# Designing a minibinder against an Actinosynnema SnoaL-like protein

This site on the SnoaL-like domain-containing protein from Actinosynnema poses a mixed chemical problem. Its strands expose nonpolar side chains alongside acidic ones, so a binder must cover a greasy surface while accommodating nearby negative charge. All structures and binding effects here are computed estimates, untested by experiment.

Target sequence: MSDNNGVALQTALAHFQAVQGRDMDAAAALTSEEVVLKAPTGESTGKAGLQGFWSRFLTHTTELRLLEAYGDDEGALLLQEATTTPDVVMTFAEHLTVTDGKITAATYVFDPRAFIAARAAEAQAAAKG

Starting binder: MEPVVISRRVYDLLAEIFRGAGFPFRPENVVVVPDDDEPEVRRSAYRFFLRILRAYLEWRRRR

Co-folded model of the target and the binder:
Amino acid sequence: MSDNNGVALQTALAHFQAVQGRDMDAAAALTSEEVVLKAPTGESTGKAGLQGFWSRFLTHTTELRLLEAYGDDEGALLLQEATTTPDVVMTFAEHLTVTDGKITAATYVFDPRAFIAARAAEAQAAAKG
Amino acid sequence: MEPVVISRRVYDLLAEIFRGAGFPFRPENVVVVPDDDEPEVRRSAYRFFLRILRAYLEWRRRR
Repeated sequence: MSDNNGVALQTALAHFQAVQGRDMDAAAALTSEEVVLKAPTGESTGKAGLQGFWSRFLTHTTELRLLEAYGDDEGALLLQEATTTPDVVMTFAEHLTVTDGKITAATYVFDPRAFIAARAAEAQAAAKG
Repeated sequence: MEPVVISRRVYDLLAEIFRGAGFPFRPENVVVVPDDDEPEVRRSAYRFFLRILRAYLEWRRRR
């Protein structure tokens, strides 16, 4: 899996494992109070913003896979793949900056239309009408 | 300017992701090699990503 000795990479992998296991308390423990989130869908500052981003994403997600992981002592890149309901596969990049063992910045790159399509498909599957 | 070496797999993943986000992904000074997990190639992939990410964020801000 990983062959890098970087402190930031190890922190990022721990965060991924927490999210993959849906242990949001463990994931939050790895983030700073002022963590900055940047994503195509919006930006925020603070633990609650990043935690909310992942909580919403995981509501639609049935599987989360790590494709590639790179990093050093300052930051990490995780290339990930998610199977979202009802069966949309999303590939995305996550970049994390780590200082003093805490994630201070999280930047995401993905196709926002794929995220919008997944939410639309979820709404249809709910069949409220 | 020194070229960045990156594996085919990672290059293709990054191209898919950034192009999907609407970014005109046209990196320069890059050499794509067969899928090789050598530590030096992995470090180059991270550096390549950082260059592209910076350009992407600047591109987004200027829009």

The 63-residue binder lays two helices against the site. Each candidate is compared with the parent sequence, meaning the best design so far. Target residues are always identified as such; all others belong to the binder.

1. Are Ser7 to Thr and Glu16 to Lys tolerated without loss of predicted affinity? Strand residue Ser7 has no lasting target contact, and Glu16, in the first helix, grazes target Thr91. Prediction: Yes, with affinity about unchanged. Lys16 packs and hydrogen-bonds with target Thr91, but this peripheral contact seems to add little. The parent sequence stays.

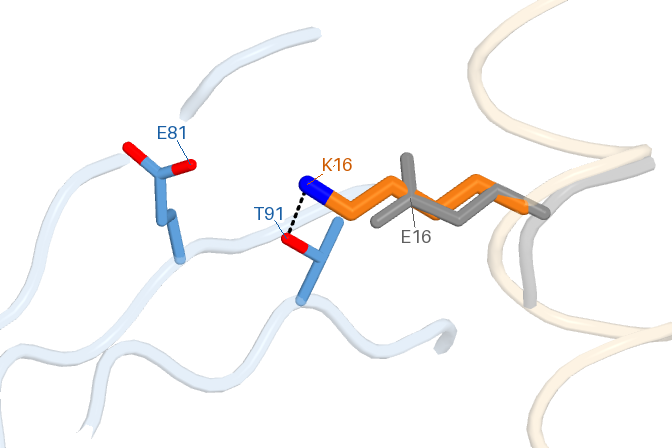
Glu16 to Lys near target Glu81 and Thr91, with the old side chain gray, the new one orange and target residues blue. Only one of the repeated predictions is pictured each time, with dashes for its possible hydrogen bonds; a bond that most other predictions lack is treated as absent in the text.

2. Are Val10 to Glu and Ala45 to Glu an upgrade? From different helices, both original residues rest on target Tyr70, and Val10 also meets target Glu68. Prediction: No, a large downgrade. The model cannot place this candidate reliably. Adding carboxylates at close nonpolar contacts near an acidic residue is a plausible cause, though their separate effects are unknown.

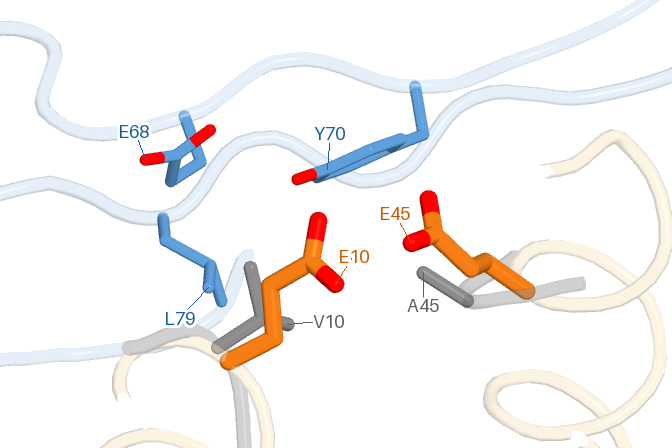
Val10 to Glu and Ala45 to Glu, overlaid on the earlier pose, with target Glu68, Tyr70 and Leu79.

3. Is the binder expected to be worse after Arg9 to Ile and Tyr46 to Lys? Arg9 forms a salt bridge with target Glu68. Tyr46, in the second helix, lies among target Tyr70, Asp72, Leu77 and His95, hydrogen-bonding to that histidine and nearby backbone. Prediction: No, it binds about the same. Ile9 loses contact, while Lys46 packs against target Tyr70 and Gly71 and pairs with target Asp72. That salt bridge may offset the lost ring. Neither substitution is kept.

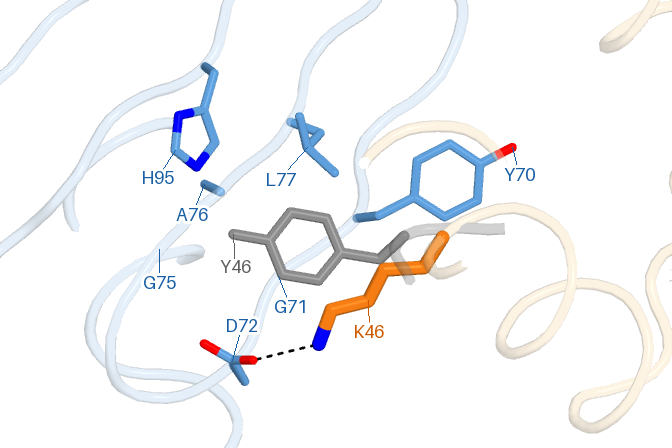
Tyr46 to Lys among target Tyr70, Asp72, Leu77 and His95.

4. Would Val10 to Phe and Tyr46 to Asp tighten or loosen the modeled grip? Both original residues flank target Tyr70, and Tyr46 also reaches target Asp72. Prediction: Loosen it. Phe10 contacts target Tyr70, Leu77 and Leu79, but Asp46 loses the tyrosine's interactions and sits near target Asp72. Repulsion there probably contributes, although the bulkier Phe10 may share responsibility.

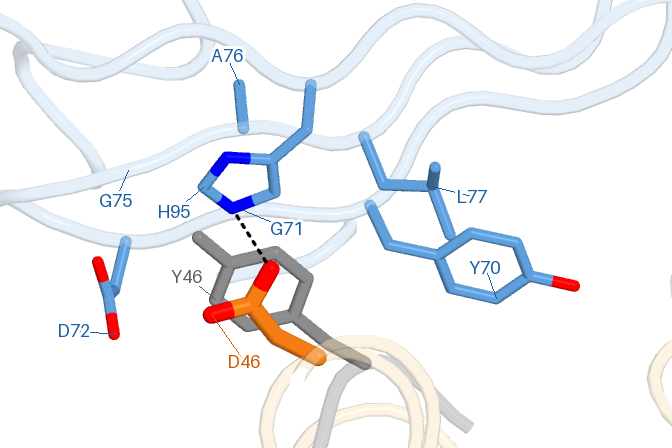
Tyr46 to Asp among target Tyr70, Asp72, Leu77 and His95.

5. Do Ile17 to Ala and Phe18 to Leu improve predicted binding? In the first helix, Ile17 covers target Thr91, Phe92, Ala93 and Val109, and Phe18 also touches that valine. Prediction: No, they make it far worse. Leu18 keeps its contact, but Ala17 reaches only target Phe92. Shrinking both side chains likely leaves this largely nonpolar patch poorly filled.

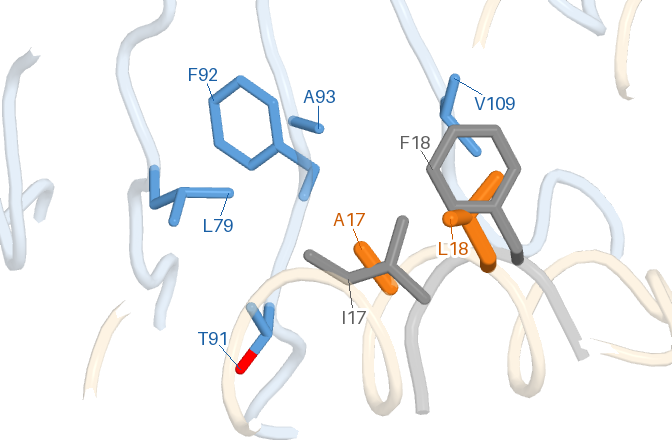
Ile17 to Ala and Phe18 to Leu against target Thr91, Phe92, Ala93 and Val109.

6. Are Asp35 to His and Arg63 to Gln tolerated without loss of predicted affinity? Asp35 lies in a loop and Arg63 ends the chain, neither in regular contact with the target. Prediction: Yes, and affinity even improves. The new residues also stay clear, so any effect is presumably indirect. Asp36 gains a hydrogen bond to target Tyr70, and Arg9 another to the backbone of target Leu67. This candidate becomes the parent sequence.

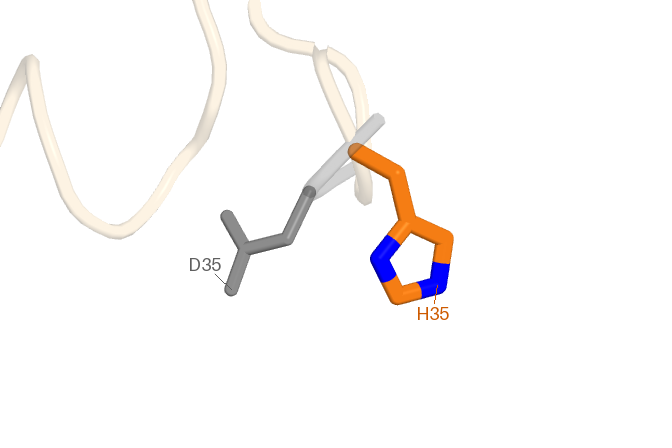
Asp35 to His, with no target residue close enough to draw.

7. Are Arg43 to His and Phe49 to Trp an upgrade? Both lie in the second helix, where Arg43 is clear of the target and Phe49 nestles against target Leu77 and His95. Prediction: No, a severe downgrade. His43 makes no steady contact, while Trp49 keeps the old partners and adds target Ala93. The larger ring may fit awkwardly, but the contacts alone do not explain the loss.

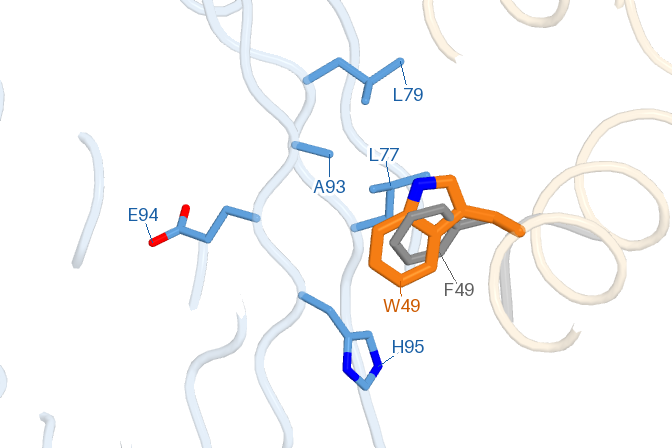
Phe49 to Trp beside target Leu77, Ala93 and His95.

8. Is the binder expected to be worse after Arg43 to Gly and Leu50 to Met? Arg43 has no target partner, and Leu50 leans on target His95. Prediction: No, it binds much as before. Met50 preserves the contact, as suits a similarly sized nonpolar residue. Tolerance of Gly43 also points toward Trp49 as the previous candidate's problem. The parent sequence stays.

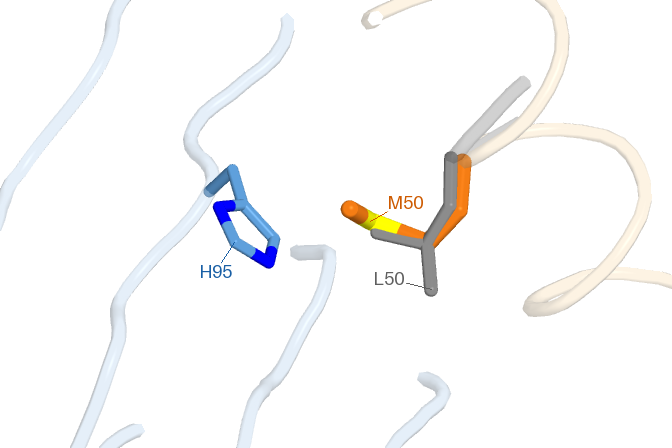
Leu50 to Met beside target His95.

9. Would Gly20 to Asn and Ala45 to Arg tighten or loosen the modeled grip? Gly20, in the first helix, skims target Asp111 and Arg113, while Ala45 touches target Tyr70. Prediction: Neither, likely. Asn20 remains marginal and Arg45 still packs on the tyrosine. Position 45 apparently has room for a long side chain, so size alone is unlikely to explain candidate 2. Neither substitution is kept.

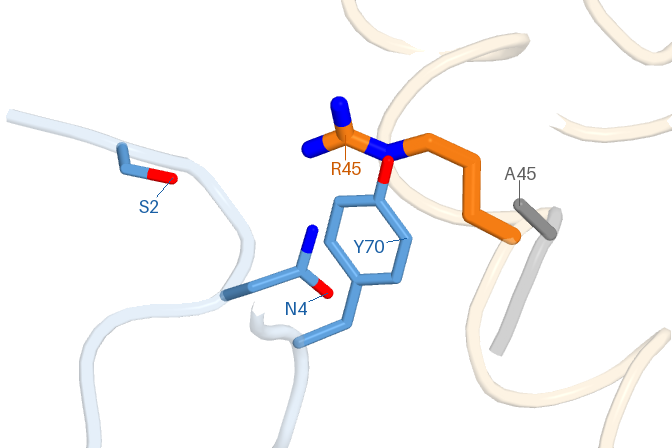
Ala45 to Arg near target Ser2, Asn4 and Tyr70.

10. Do Glu16 to Pro and Pro39 to Ala improve predicted binding? Glu16 brushes target Thr91, and Pro39, early in the second helix, has no stable target contact. Prediction: No, they make it worse. Pro16 loses touch, while Ala39 meets target Asp3. Proline lacks the backbone amide hydrogen that a helix relies on, so it may disturb the segment carrying Ile17.

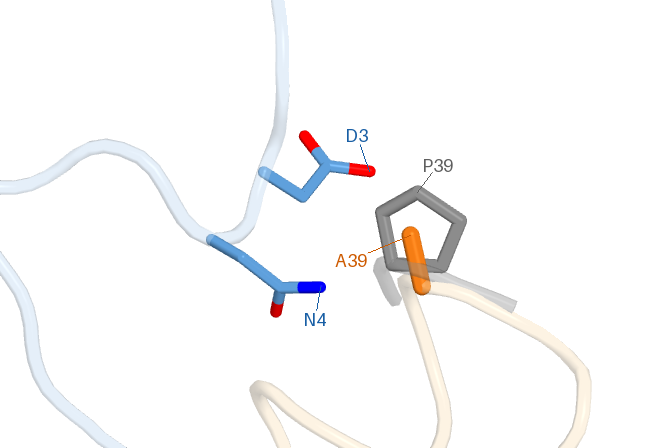
Pro39 to Ala near target Asp3 and Asn4.

11. Are Val10 to Thr and Ile17 to Met tolerated without loss of predicted affinity? Val10 touches target Glu68 and Tyr70, and Ile17 covers the patch around target Phe92. Prediction: Yes, and affinity rises. Thr10 hydrogen-bonds to target Tyr70, Met17 keeps the isoleucine's partners, and both reach target Leu79. A hydroxyl on a valine-sized residue and a flexible nonpolar chain could each help. This candidate becomes the parent sequence.

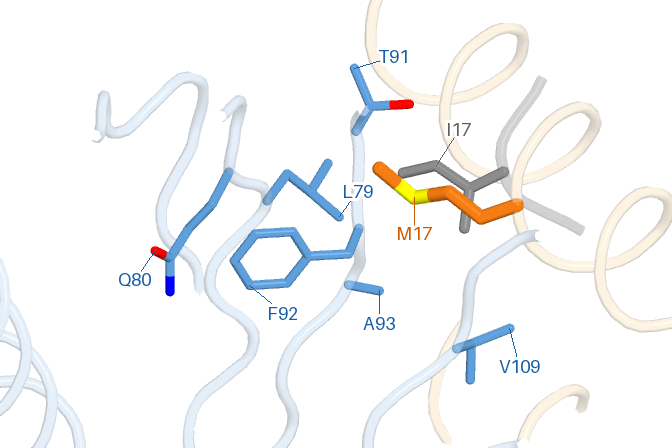
Ile17 to Met against target Leu79, Thr91, Phe92, Ala93 and Val109.

12. Are Arg42 to Ile and Arg60 to Met an upgrade? At opposite ends of the second helix, Arg42 pairs with target Glu68 and Arg60 with target Glu43. They also hydrogen-bond to the backbone of target Ala69 and Ala39, respectively. Prediction: No, a downgrade. Ile42 retains only packing on target Tyr70, and Met60 scarcely reaches target Ala39. Neither can replace arginine's polar interactions, which probably accounts for the decline.

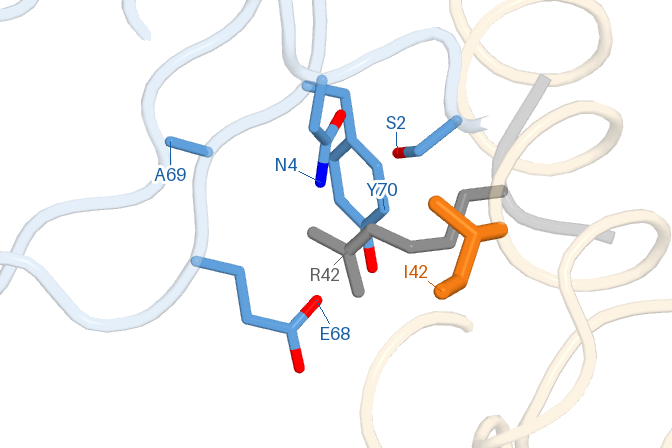
Arg42 to Ile near target Glu68, Ala69 and Tyr70.

13. Is the binder expected to be worse after Met17 to Ile and Val41 to Ile? Met17 spans target Leu79 and the patch around target Phe92, while Val41, in the second helix, is off the interface. Prediction: No, it binds about equally. Ile41 stays clear, and Ile17 covers the patch without reaching target Leu79, which Leu14 now touches. Methionine's extra reach seems dispensable, but the parent sequence stays.

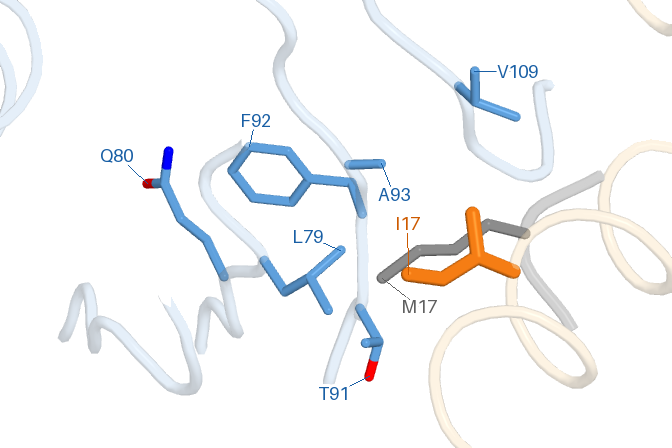
Met17 to Ile against target Leu79, Phe92, Ala93 and Val109.

14. Would Arg9 to Gln and Arg60 to Asn tighten or loosen the modeled grip? Arg9 engages target Leu67 and Glu68, and Arg60 engages target Ala39 and Glu43. Prediction: Probably neither. Gln9 only skims target Leu67 and Asn60 disengages. These salt bridges appear expendable, suggesting that losing Arg42 matters more in candidate 12. Neither substitution is kept.

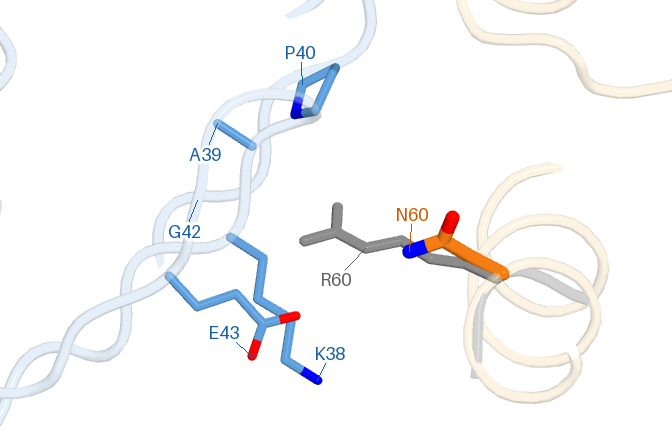
Arg60 to Asn near target Lys38, Ala39 and Glu43.

15. Do Glu16 to Gln and Met17 to Ile improve predicted binding? Glu16 now hydrogen-bonds to target Thr91, beside the patch that Met17 fills. Prediction: No, they are roughly neutral. Gln16 keeps that bond, which needs no charge, and Ile17 again covers the patch apart from target Leu79. The parent sequence stays.

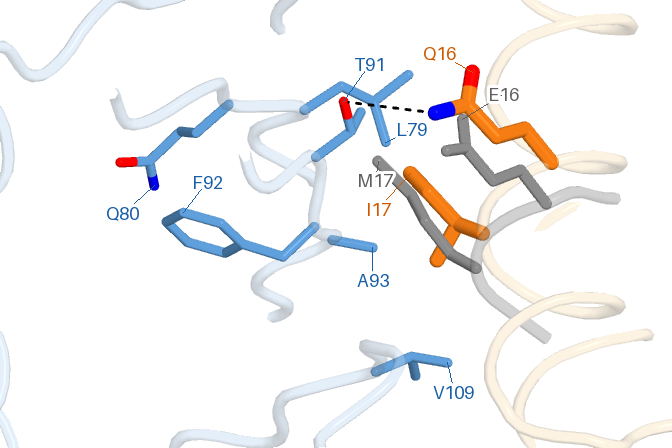
Glu16 to Gln and Met17 to Ile near target Leu79, Thr91 and Phe92.

16. Are Met17 to Ile and Asp37 to Asn tolerated without loss of predicted affinity? Met17 occupies its usual patch, and loop residue Asp37 shares a backbone hydrogen bond with target Met1. Prediction: Yes, with affinity essentially unchanged. Ile17 packs as before, and Asn37 loses the terminal contact at no apparent cost. The repeated tolerance of Ile17 hints that Thr10 drives the gain in candidate 11. The parent sequence stays.

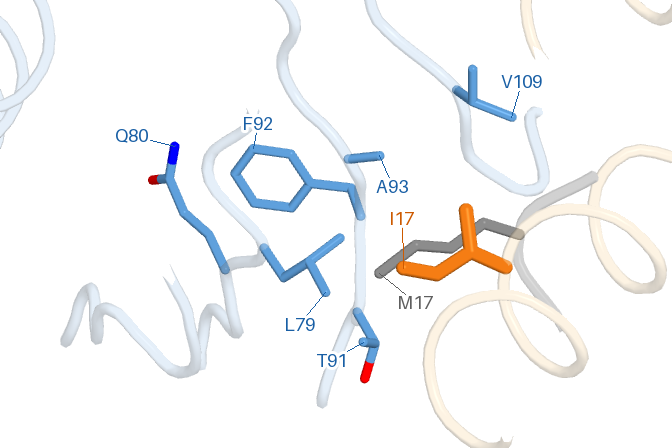
Met17 to Ile beside target Thr91, Phe92, Ala93 and Val109.

17. Are Arg9 to Ile and Tyr46 to Val an upgrade? Arg9 holds target Leu67 and Glu68, while Tyr46 packs and hydrogen-bonds between target Tyr70 and His95. Prediction: No, a steep downgrade. Ile9 hardly meets target Glu68, and Val46 touches only target Tyr70. Since Ile9 is tolerated alongside Lys46 in an earlier parent sequence, the likelier cause is valine, which offers neither tyrosine's reach nor lysine's charge.

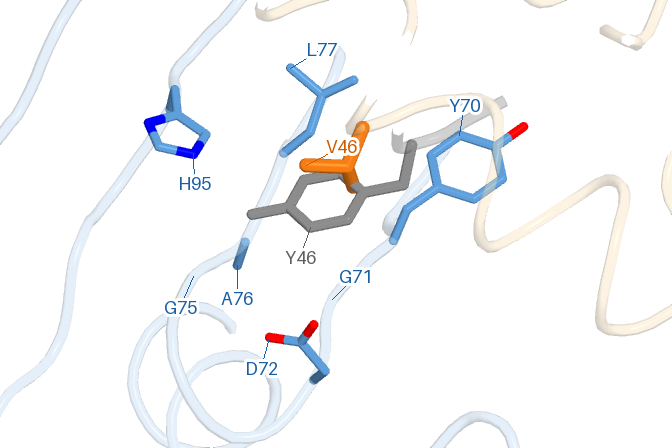
Tyr46 to Val among target Tyr70, Asp72, Leu77 and His95.

18. Is the binder expected to be worse after Phe49 to Val and Arg60 to Leu? Phe49 sits against target Leu77 and His95, and Arg60 bonds to target Ala39 and Glu43. Prediction: Yes, it binds worse. The binder shifts, Val49 keeps only target Leu77, and Leu60 lands on target Phe110 and Asp111. Because position 60 tolerates asparagine, the missing ring may be responsible, though Leu60 could also encourage the shift.

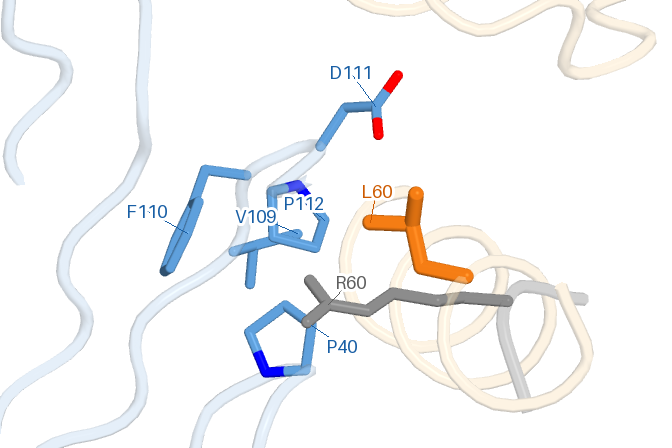
Arg60 to Leu near target Phe110 and Asp111, with the old binder overlaid on the new pose.

The best design overall is candidate 11, which carries Val10 to Thr, Ile17 to Met, Asp35 to His and Arg63 to Gln. It has a confidently modeled interface and is predicted to bind better than the starting binder.

Final sequence: MEPVVISRRTYDLLAEMFRGAGFPFRPENVVVVPHDDEPEVRRSAYRFFLRILRAYLEWRRRQ

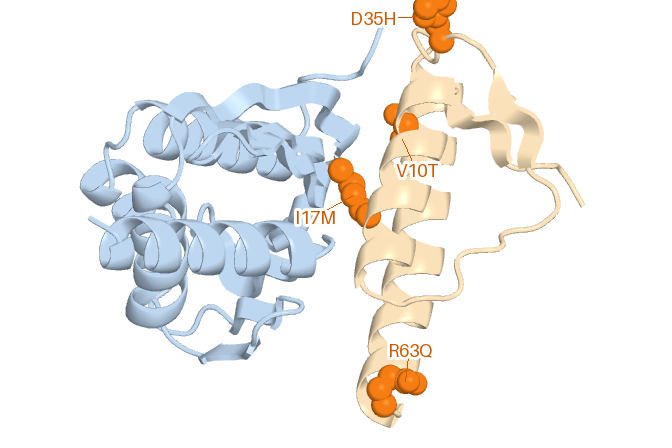
The final complex, with the target pale blue, the binder pale orange and side chains that differ from the start as orange spheres.

Because the substitutions come in pairs, individual preferences remain inferences. The predictions favor methionine or isoleucine at binder position 17 over the patch around target Phe92, and phenylalanine at 49 against target Leu77 and His95. Around target Tyr70, they favor a compact residue at 10, preferably threonine, arginine at 42, and tyrosine at 46, where lysine is a possible alternative. Positions 9 and 60 appear more forgiving. The predictions argue against adding acids at 10, 45 or 46, shortening the side chains at 17 or 49, placing valine at 46 or tryptophan at 49, and putting proline inside the first helix.